The target is a DUF4442 domain-containing protein from Bacteroidales, possibly just one domain of it.

Target sequence: MNVTKLPFNDFIGLEFSDNPHYILMLNDKSEYHNHLDTVHASAMFALAEATSGHYLLEQFSELSDIIPVVRKVEVKYRKPAIGTVYSTAKLRDIEKCDVIEAINQKGRILLNVEVSLFNNEDMLVMQAVFEWFISKK

Starting nanobody, numbered sequentially along the chain: QVQLQESGGGLVQSGGSLRLSCAASRNISSFNVMGWYRQAPGNQRELVASINSEGKTLYVDSVKGRFTISRDIAENTVYLQMNSLNPEDTAVYYCKGHDYSYDYDYKYWGKGTQVTVSS

The two are predicted to dock like this:
């Protein structure tokens, strides 16, 4: 599945990153600006959520018939963002193999994906921890 | 207390080669990204090349095809192989390590090593 072609993500204008250190990017547009002329927090959250879901599906692409649902998100808005915003993600406090084992044995797991957003100067502008519930059908 | 120590700089003729090394005081696989930056007199420090924890590399256009970033995890060292050097590559070269998570954001810099390319 191409995360950038999902209707909401396409509407927002999310793209795959042109920088191999990052996953997705959101090019600056005036439509994203808040009342302070910086990238709106909701646009940054849309980038973060899409990144978290894409990362999860890519990491576990070998598993079929899984249904991932976000249950909880904790967010830190660190700095205002101007211009293009980039994202990256990683698993938090769990190994990929342990996730696969739990799904195969119990049919479900609760895991955290950590997302970090950077401006074009490699400064952290936002971070989030997405708690995903993954189950088999 | 993380320390990054650059070496391998010096004076070289145009067209020549140098290999820079950045020795880290801790496991380099623990950095999300490590890289080389350079600063010529009167200019801002700029990215040259970087490598992430998965081994994926990034180069600025002016060095593509001439420079190669690599790492040796066992030796805790990041390298910059610089070939076909020209006078515009003259600068102080800095090693950077970026270690971040939801809980912290640490950036570490070396002291730099001078590279001078004569015509």
């Amino acid at each position: 599945m191409n995360v950038t072609k999902l209707p909401f993500n396409d509407f927002i204008g999310l793209e795959f990153s042109d920088n191999p250190h990052y996953i997705l990017m959101l090019n600056d547009k005036s439509e994203y600006h808040n009342h302070l002329d910086t990238v709106h927090a909701s646009a940054m959250f849309a980038l973060a959520e899409a990144t978290s879901g894409h990362y999860l599906l890519e990491q576990f692409s070998e598993l079929s018939d899984i249904i991932p649902v976000v249950r909880k998100v904790e967010v830190k808005y660190r700095k205002p963002a101007i211009g293009t915003v980039y994202s990256t993600a990683k698993l938090r406090d769990i190994e990929k193999c342990d996730v696969i084992e739990a799904i195969n044995q119990k049919g479900r797991i609760l895991l955290n994906v950590e997302v970090s957003l950077f401006n074009n100067e490699d400064m952290l502008v936002m971070q989030a921890v997405f708690e995903w519930f993954i189950s088999k059908k | 207390q993380v320390q990054l120590q650059e070496s391998g700089g010096g004076l070289v003729q145009s067209g020549g080669s140098l290999r820079l090394s950045c020795a880290a005081s801790r496991n380099i696989s623990s950095f999300n990204v490590m890289g080389w930056y350079r600063q010529a007199p009167g200019n801002q420090r700029e990215l040259v090349a970087s490598i992430n924890s998965e081994g994926k590399t990034l180069y600025v256009d002016s060095v593509k095809g001439r420079f190669t970033i690599s790492r040796d995890i066992a030796e805790n060292t990041v390298y910059l192989q610089m070939n076909s050097l020209n006078p515009e590559d003259t600068a102080v070269y800095y090693c950077k390590g970026h270690d971040y998570s939801y809980d912290y954001d640490y950036k570490y810099w070396g002291k730099g090593t001078q590279v001078t390319v004569s015509s």

Every structure and binding effect described here is a computational prediction, and nothing has been measured in the lab.

Problem: What does Tyr100→His + Ser101→Gly + Asp103→Tyr do to the binder's CDR3? Tyr100 packs against the target's Thr88, Ser116 and Phe118, Ser101 makes a backbone hydrogen bond with Gln127, and Asp103 forms a salt bridge with Arg92.

Solution: The result is a large predicted loss, with no reliable binding pose. A smaller ring, a floppier backbone and a missing charge could each contribute. The starting design remains the baseline.

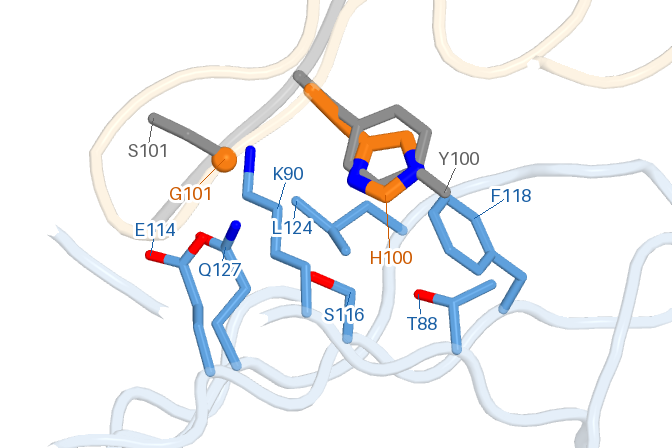
Tyr100→His and Ser101→Gly near the target's Thr88, Phe118 and Gln127, with old side chains gray, new ones orange and target residues blue. These views use one predicted model apiece and draw its polar contacts as dashes; a bond that most other predictions lack is treated as absent in the text.

Problem: How does Asn52→Asp + Tyr100→Trp fare? In CDR2, Asn52 packs against and hydrogen-bonds to the target's His21, while Tyr100 lies on the strands bearing Thr88, Ser116 and Phe118.

Solution: This variant is predicted to bind better, and both edits enter the baseline. Asp52 keeps the His21 contacts. Trp100 retains Thr88, Phe118 and a backbone hydrogen bond with Lys90, but drops Ser116. The broader ring may suit Phe118, or the acid may suit His21, enough to outweigh a new close approach between two negative charges, binder Asp103 and target Glu114.

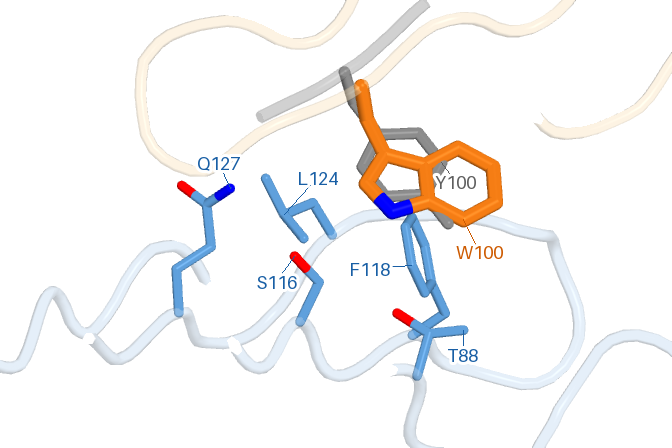
Tyr100→Trp beside the target's Thr88, Ser116 and Phe118.

Problem: What about Leu58→Ile + Trp100→Tyr? Leu58, in CDR2, rests on the target's Pro20 and His21, and Trp100 on Thr88 and Phe118.

Solution: Expect a much weaker binder. Ile58 keeps the same partners and Tyr100 regains Ser116, while binder Tyr102 loses a hydrogen bond to target Glu74. These small shifts hardly explain the drop, though it fits a preference for tryptophan at 100.

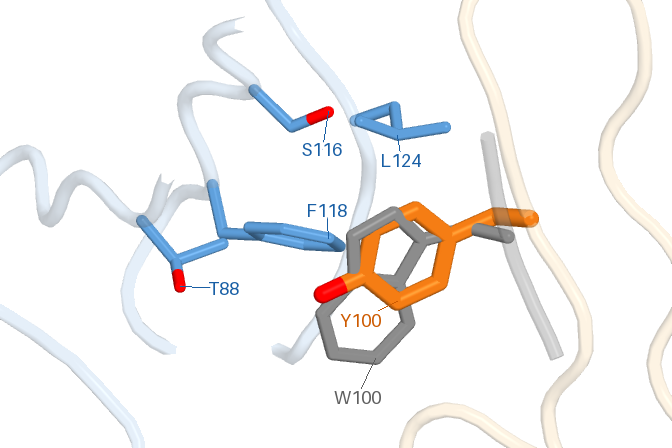
Trp100→Tyr with the target's Thr88, Ser116 and Phe118.

Problem: Where does Val33→His + Lys107→Asn lead? Val33 of CDR1 touches the target's His21, and Lys107 of CDR3 hydrogen-bonds to the backbone of its Asp122.

Solution: It brings a large predicted loss and no convincing pose. Histidine may crowd His21, and asparagine may be too short to reach Asp122, but the effects cannot be separated.

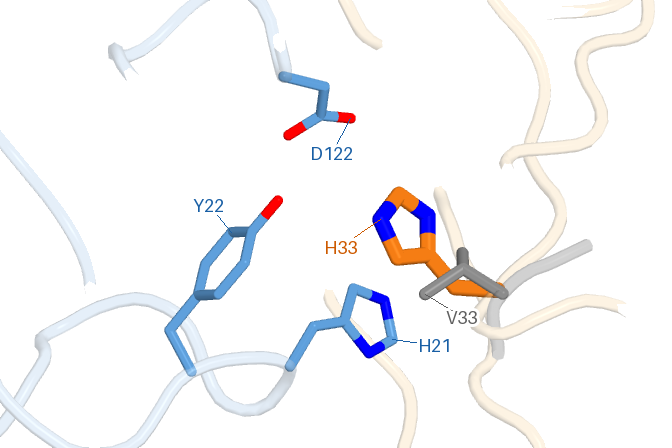
Val33→His near the target's His21, Tyr22 and Asp122.

Problem: What comes of Trp100→His + Tyr102→Phe? Trp100 covers the target's Thr88 and Phe118. Tyr102 hydrogen-bonds to Glu74 and nestles among Lys76, Arg92, Glu114 and the strand from Gln127 to Val129.

Solution: The pair is predicted to bind worse, so the baseline holds. His100 keeps Phe118 but loses Thr88. Phe102 stays in place without the Glu74 hydrogen bond or the Arg92 contact. Reduced packing may be the cost, which a new salt bridge from binder Lys96 to target Asp122 does not offset.

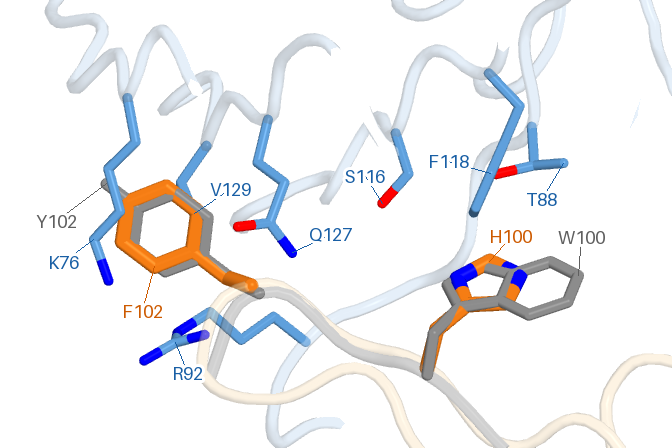
Tyr102→Phe and Trp100→His among the target's Lys76, Thr88, Phe118 and Val129.

Problem: How does the binder respond to Ile51→Leu + Tyr102→Thr? Ile51, in CDR2, only grazes the target's His21, whereas Tyr102 packs widely from Glu74 to Val129.

Solution: Predicted binding is far worse, and no dependable pose emerges. Threonine probably cannot fill the ring's space, although Leu51 may also disturb CDR2.

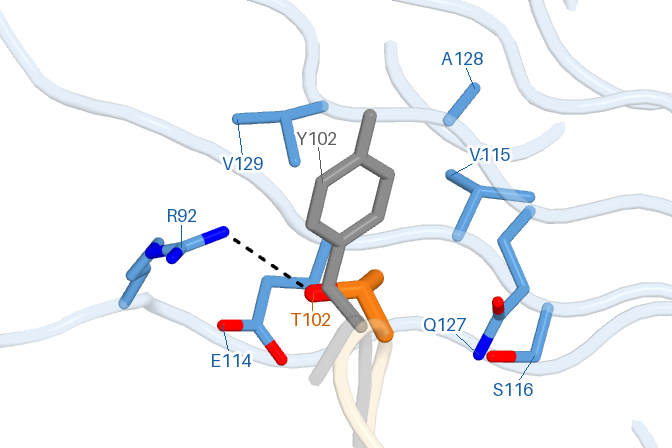
Tyr102→Thr beside the target's Arg92, Glu114 and Val129.

Problem: What is the effect of Ser101→Gln + Tyr104→Val? Both CDR3 residues meet the target's Gln127, Ser101 through a backbone hydrogen bond and Tyr104 only lightly.

Solution: This is a large predicted loss, with the pose left uncertain. Neither original side chain packs much against the target, so a change in loop shape is one possible cause.

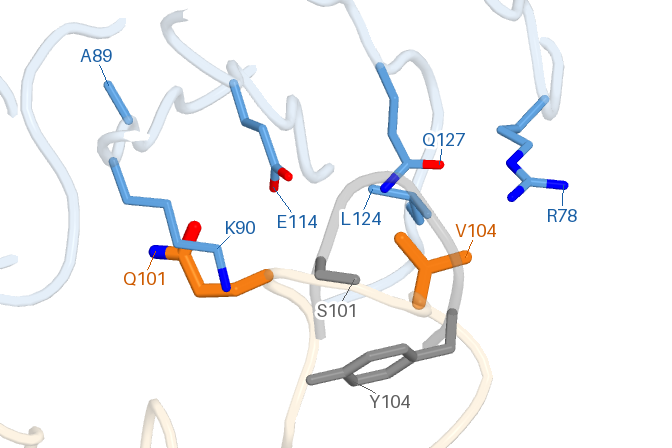
Ser101→Gln and Tyr104→Val, laid onto the baseline pose, near the target's Lys90, Glu114 and Gln127.

Problem: And Ser101→Asp + Tyr102→Thr? These neighbors supply the backbone bond to the target's Gln127 and the ring beside its Ala128 and Val129.

Solution: The variant is expected to be a far weaker binder and has no trustworthy pose. Losing the ring is again a suspect, and Asp101 may add repulsion near the target's Glu114.

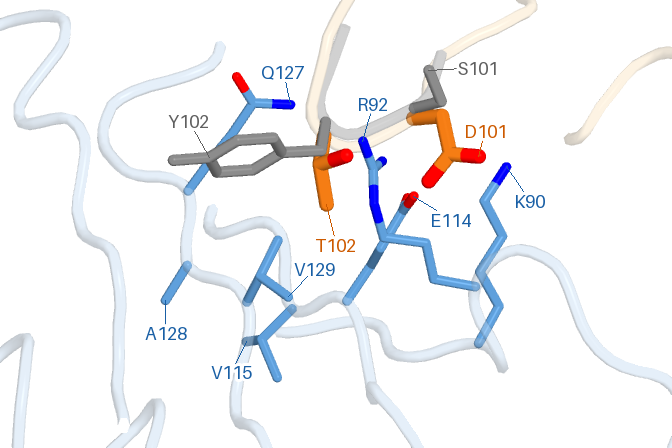
Tyr102→Thr and Ser101→Asp, overlaid on the baseline pose, with the target's Glu114, Gln127 and Val129.

Problem: What happens with Ser50→Glu + Leu58→Val + Tyr102→Met? In CDR2, Ser50 hydrogen-bonds to the target's His21 and Leu58 packs on Pro20 and His21. Tyr102 sits between Glu74 and Val129.

Solution: A large predicted loss follows, without a credible pose. Flexible methionine may be a poor substitute for a flat ring, but the His21 patch changes too, so the blame is unclear.

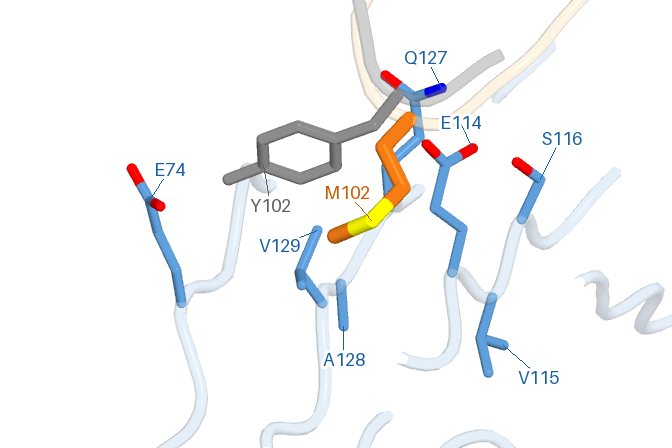
Tyr102→Met, placed on the baseline pose, near the target's Glu74, Glu114 and Val129.

Problem: How about Asn32→Lys + Lys96→Asn + Asp105→Thr? Asn32 of CDR1 brushes the target's Lys90. In CDR3, Lys96 brushes Asp122 and Asp105 leans on Leu124.

Solution: The design is predicted to bind much worse, and its placement is unreliable. Charge may matter even at these light contacts, since the edits put a lysine near Lys90 and remove one near Asp122.

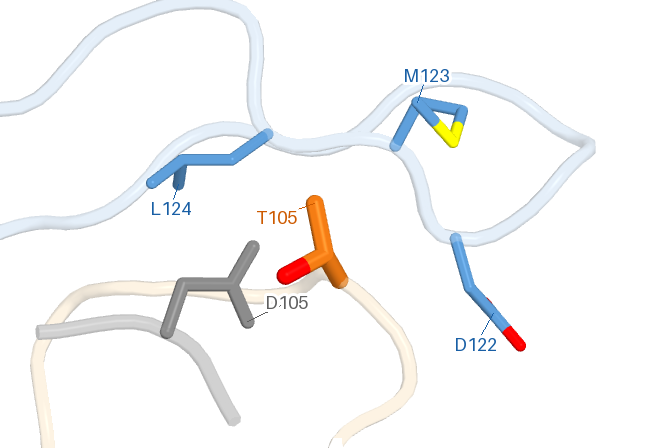
Asp105→Thr, superimposed on the baseline pose, beside the target's Asp122, Met123 and Leu124.

Problem: What does Val33→Thr + His98→Asn change? Val33 contacts the target's His21, and His98, in CDR3, packs against its Phe118.

Solution: The predicted loss is large. Thr33 still touches His21, but Asn98 has no lasting contact with the target. Uncovering Phe118 is a plausible cause, though a more polar residue at 33 could contribute.

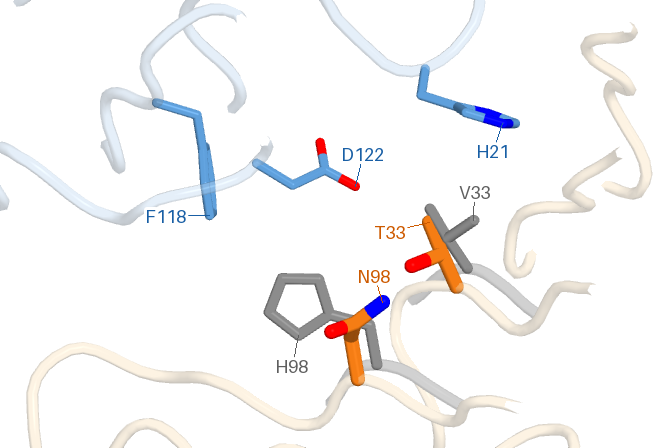
Val33→Thr and His98→Asn with the target's His21, Phe118 and Asp122.

Problem: How does Lys56→Asn + Tyr102→Phe turn out? Lys56, in CDR2, packs on the target's Pro20, and Tyr102 offers a hydrogen bond to Glu74 alongside its packing.

Solution: It is a predicted gain, and both edits join the baseline. Asn56 only skims Pro20 and His21. Phe102 gives up the Glu74 hydrogen bond and Arg92 contact but adds a backbone hydrogen bond with Arg78, and binder Asp103 no longer crowds target Glu114. Neither edit is isolated, but the hydroxyl looks dispensable, which points toward His100 as the trouble in round five.

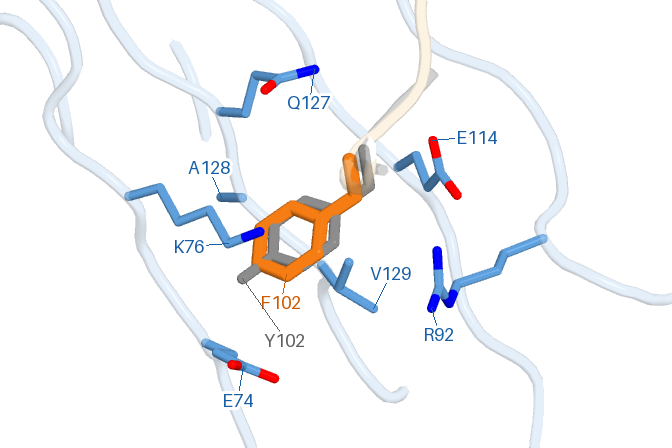
Tyr102→Phe among the target's Glu74, Lys76, Glu114 and Val129.

Problem: What follows from Ile51→Trp + Asp52→Asn + Phe102→Trp? Ile51 grazes the target's His21, Asp52 hydrogen-bonds to it, and Phe102 packs among Glu74, Lys76, Glu114 and Val129.

Solution: A much weaker binder is expected. Positions 51 and 52 keep their contacts, while Trp102 picks up Val75 and Arg92 and stops packing on Glu114. Elsewhere the binder loses Val33's contact with His21, Trp100's bond with Lys90 and Asp103's salt bridge with Arg92. The added bulk may shift the whole interface.

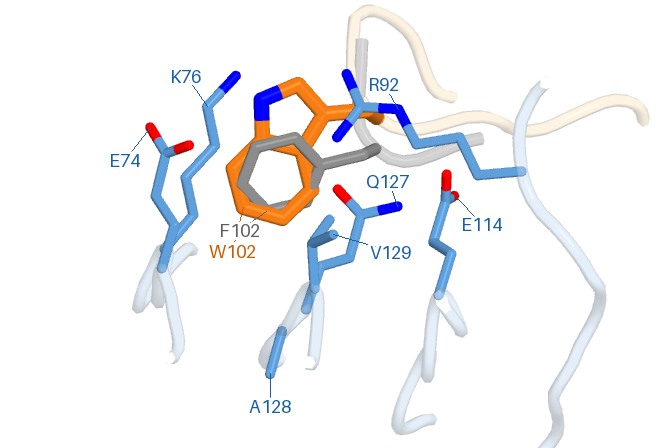
Phe102→Trp near the target's Glu74, Lys76, Arg92 and Val129.

Problem: What does Ser50→Arg + Asn56→Lys bring? Ser50 packs against and hydrogen-bonds to the target's His21, and Asn56 lightly touches Pro20 and His21.

Solution: The outcome is a large predicted loss with no settled pose. Earlier baselines accommodate Lys56, so Arg50 is the likelier culprit, perhaps too long for the space beside His21.

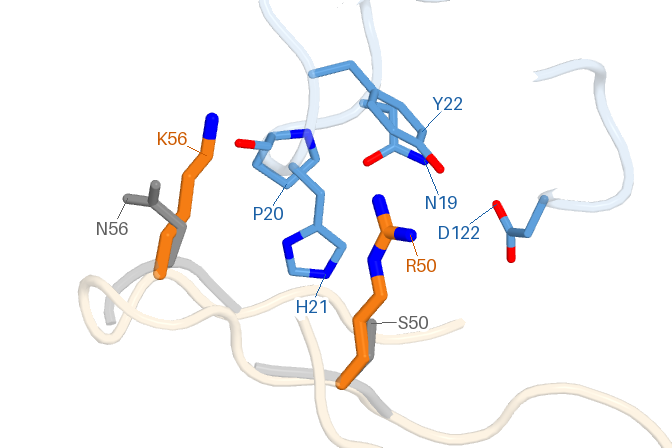
Ser50→Arg and Asn56→Lys, laid onto the baseline pose, around the target's Asn19, Pro20 and His21.

Problem: How does His98→Arg + Ser101→Asn + Lys107→Thr compare? His98 packs on the target's Phe118, Ser101 makes the backbone bond with Gln127, and Lys107 bonds to the backbone of Asp122.

Solution: This variant is predicted to bind better and becomes the baseline. Arg98 keeps Phe118 and takes over the Asp122 backbone bond as Thr107 lets go. Asn101 preserves the Gln127 bond, while binder Trp100 loses Thr88. Arginine's long chain and polar tip may serve both packing and hydrogen bonding, though the three edits share the credit.

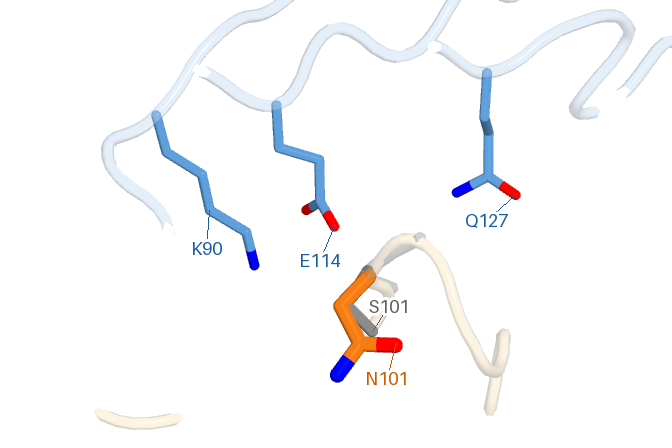
Ser101→Asn beside the target's Lys90, Glu114 and Gln127.

That design is the best overall and is predicted to bind far better than the start, with a confidently modelled interface. It carries Asn52→Asp + Lys56→Asn + His98→Arg + Tyr100→Trp + Ser101→Asn + Tyr102→Phe + Lys107→Thr.

Final sequence: QVQLQESGGGLVQSGGSLRLSCAASRNISSFNVMGWYRQAPGNQRELVASIDSEGNTLYVDSVKGRFTISRDIAENTVYLQMNSLNPEDTAVYYCKGRDWNFDYDYTYWGKGTQVTVSS

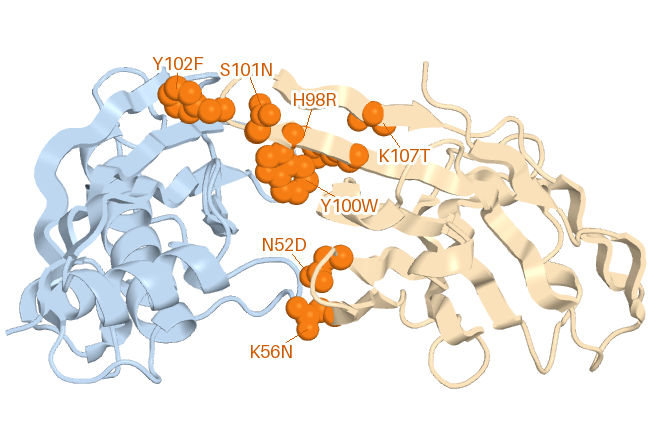
The final complex, with the target pale blue, the binder pale orange and side chains that differ from the start as orange spheres.

The predictions favor a CDR3 that lies against the target's strands. Binder position 102 suits a single aromatic ring, Phe or Tyr, among the target's Glu74, Lys76, Glu114 and Gln127 to Val129. The target's Phe118 is best covered by Trp100 and a residue at 98 that can reach it, with Arg also bonding to Asp122. Ser or Asn fits at 101, and Asp103 pairs with the target's Arg92. In CDR2, the favored arrangement is a small Ser50, a hydrogen-bonding Asp52 and a hydrophobic Leu58 around the target's Pro20 and His21.

The predictions disfavor designs with Thr, Met or Trp at 102, His at 100, Asn at 98, or long charged side chains at 50. Each of these comes with other edits, so they are cautions rather than firm rules.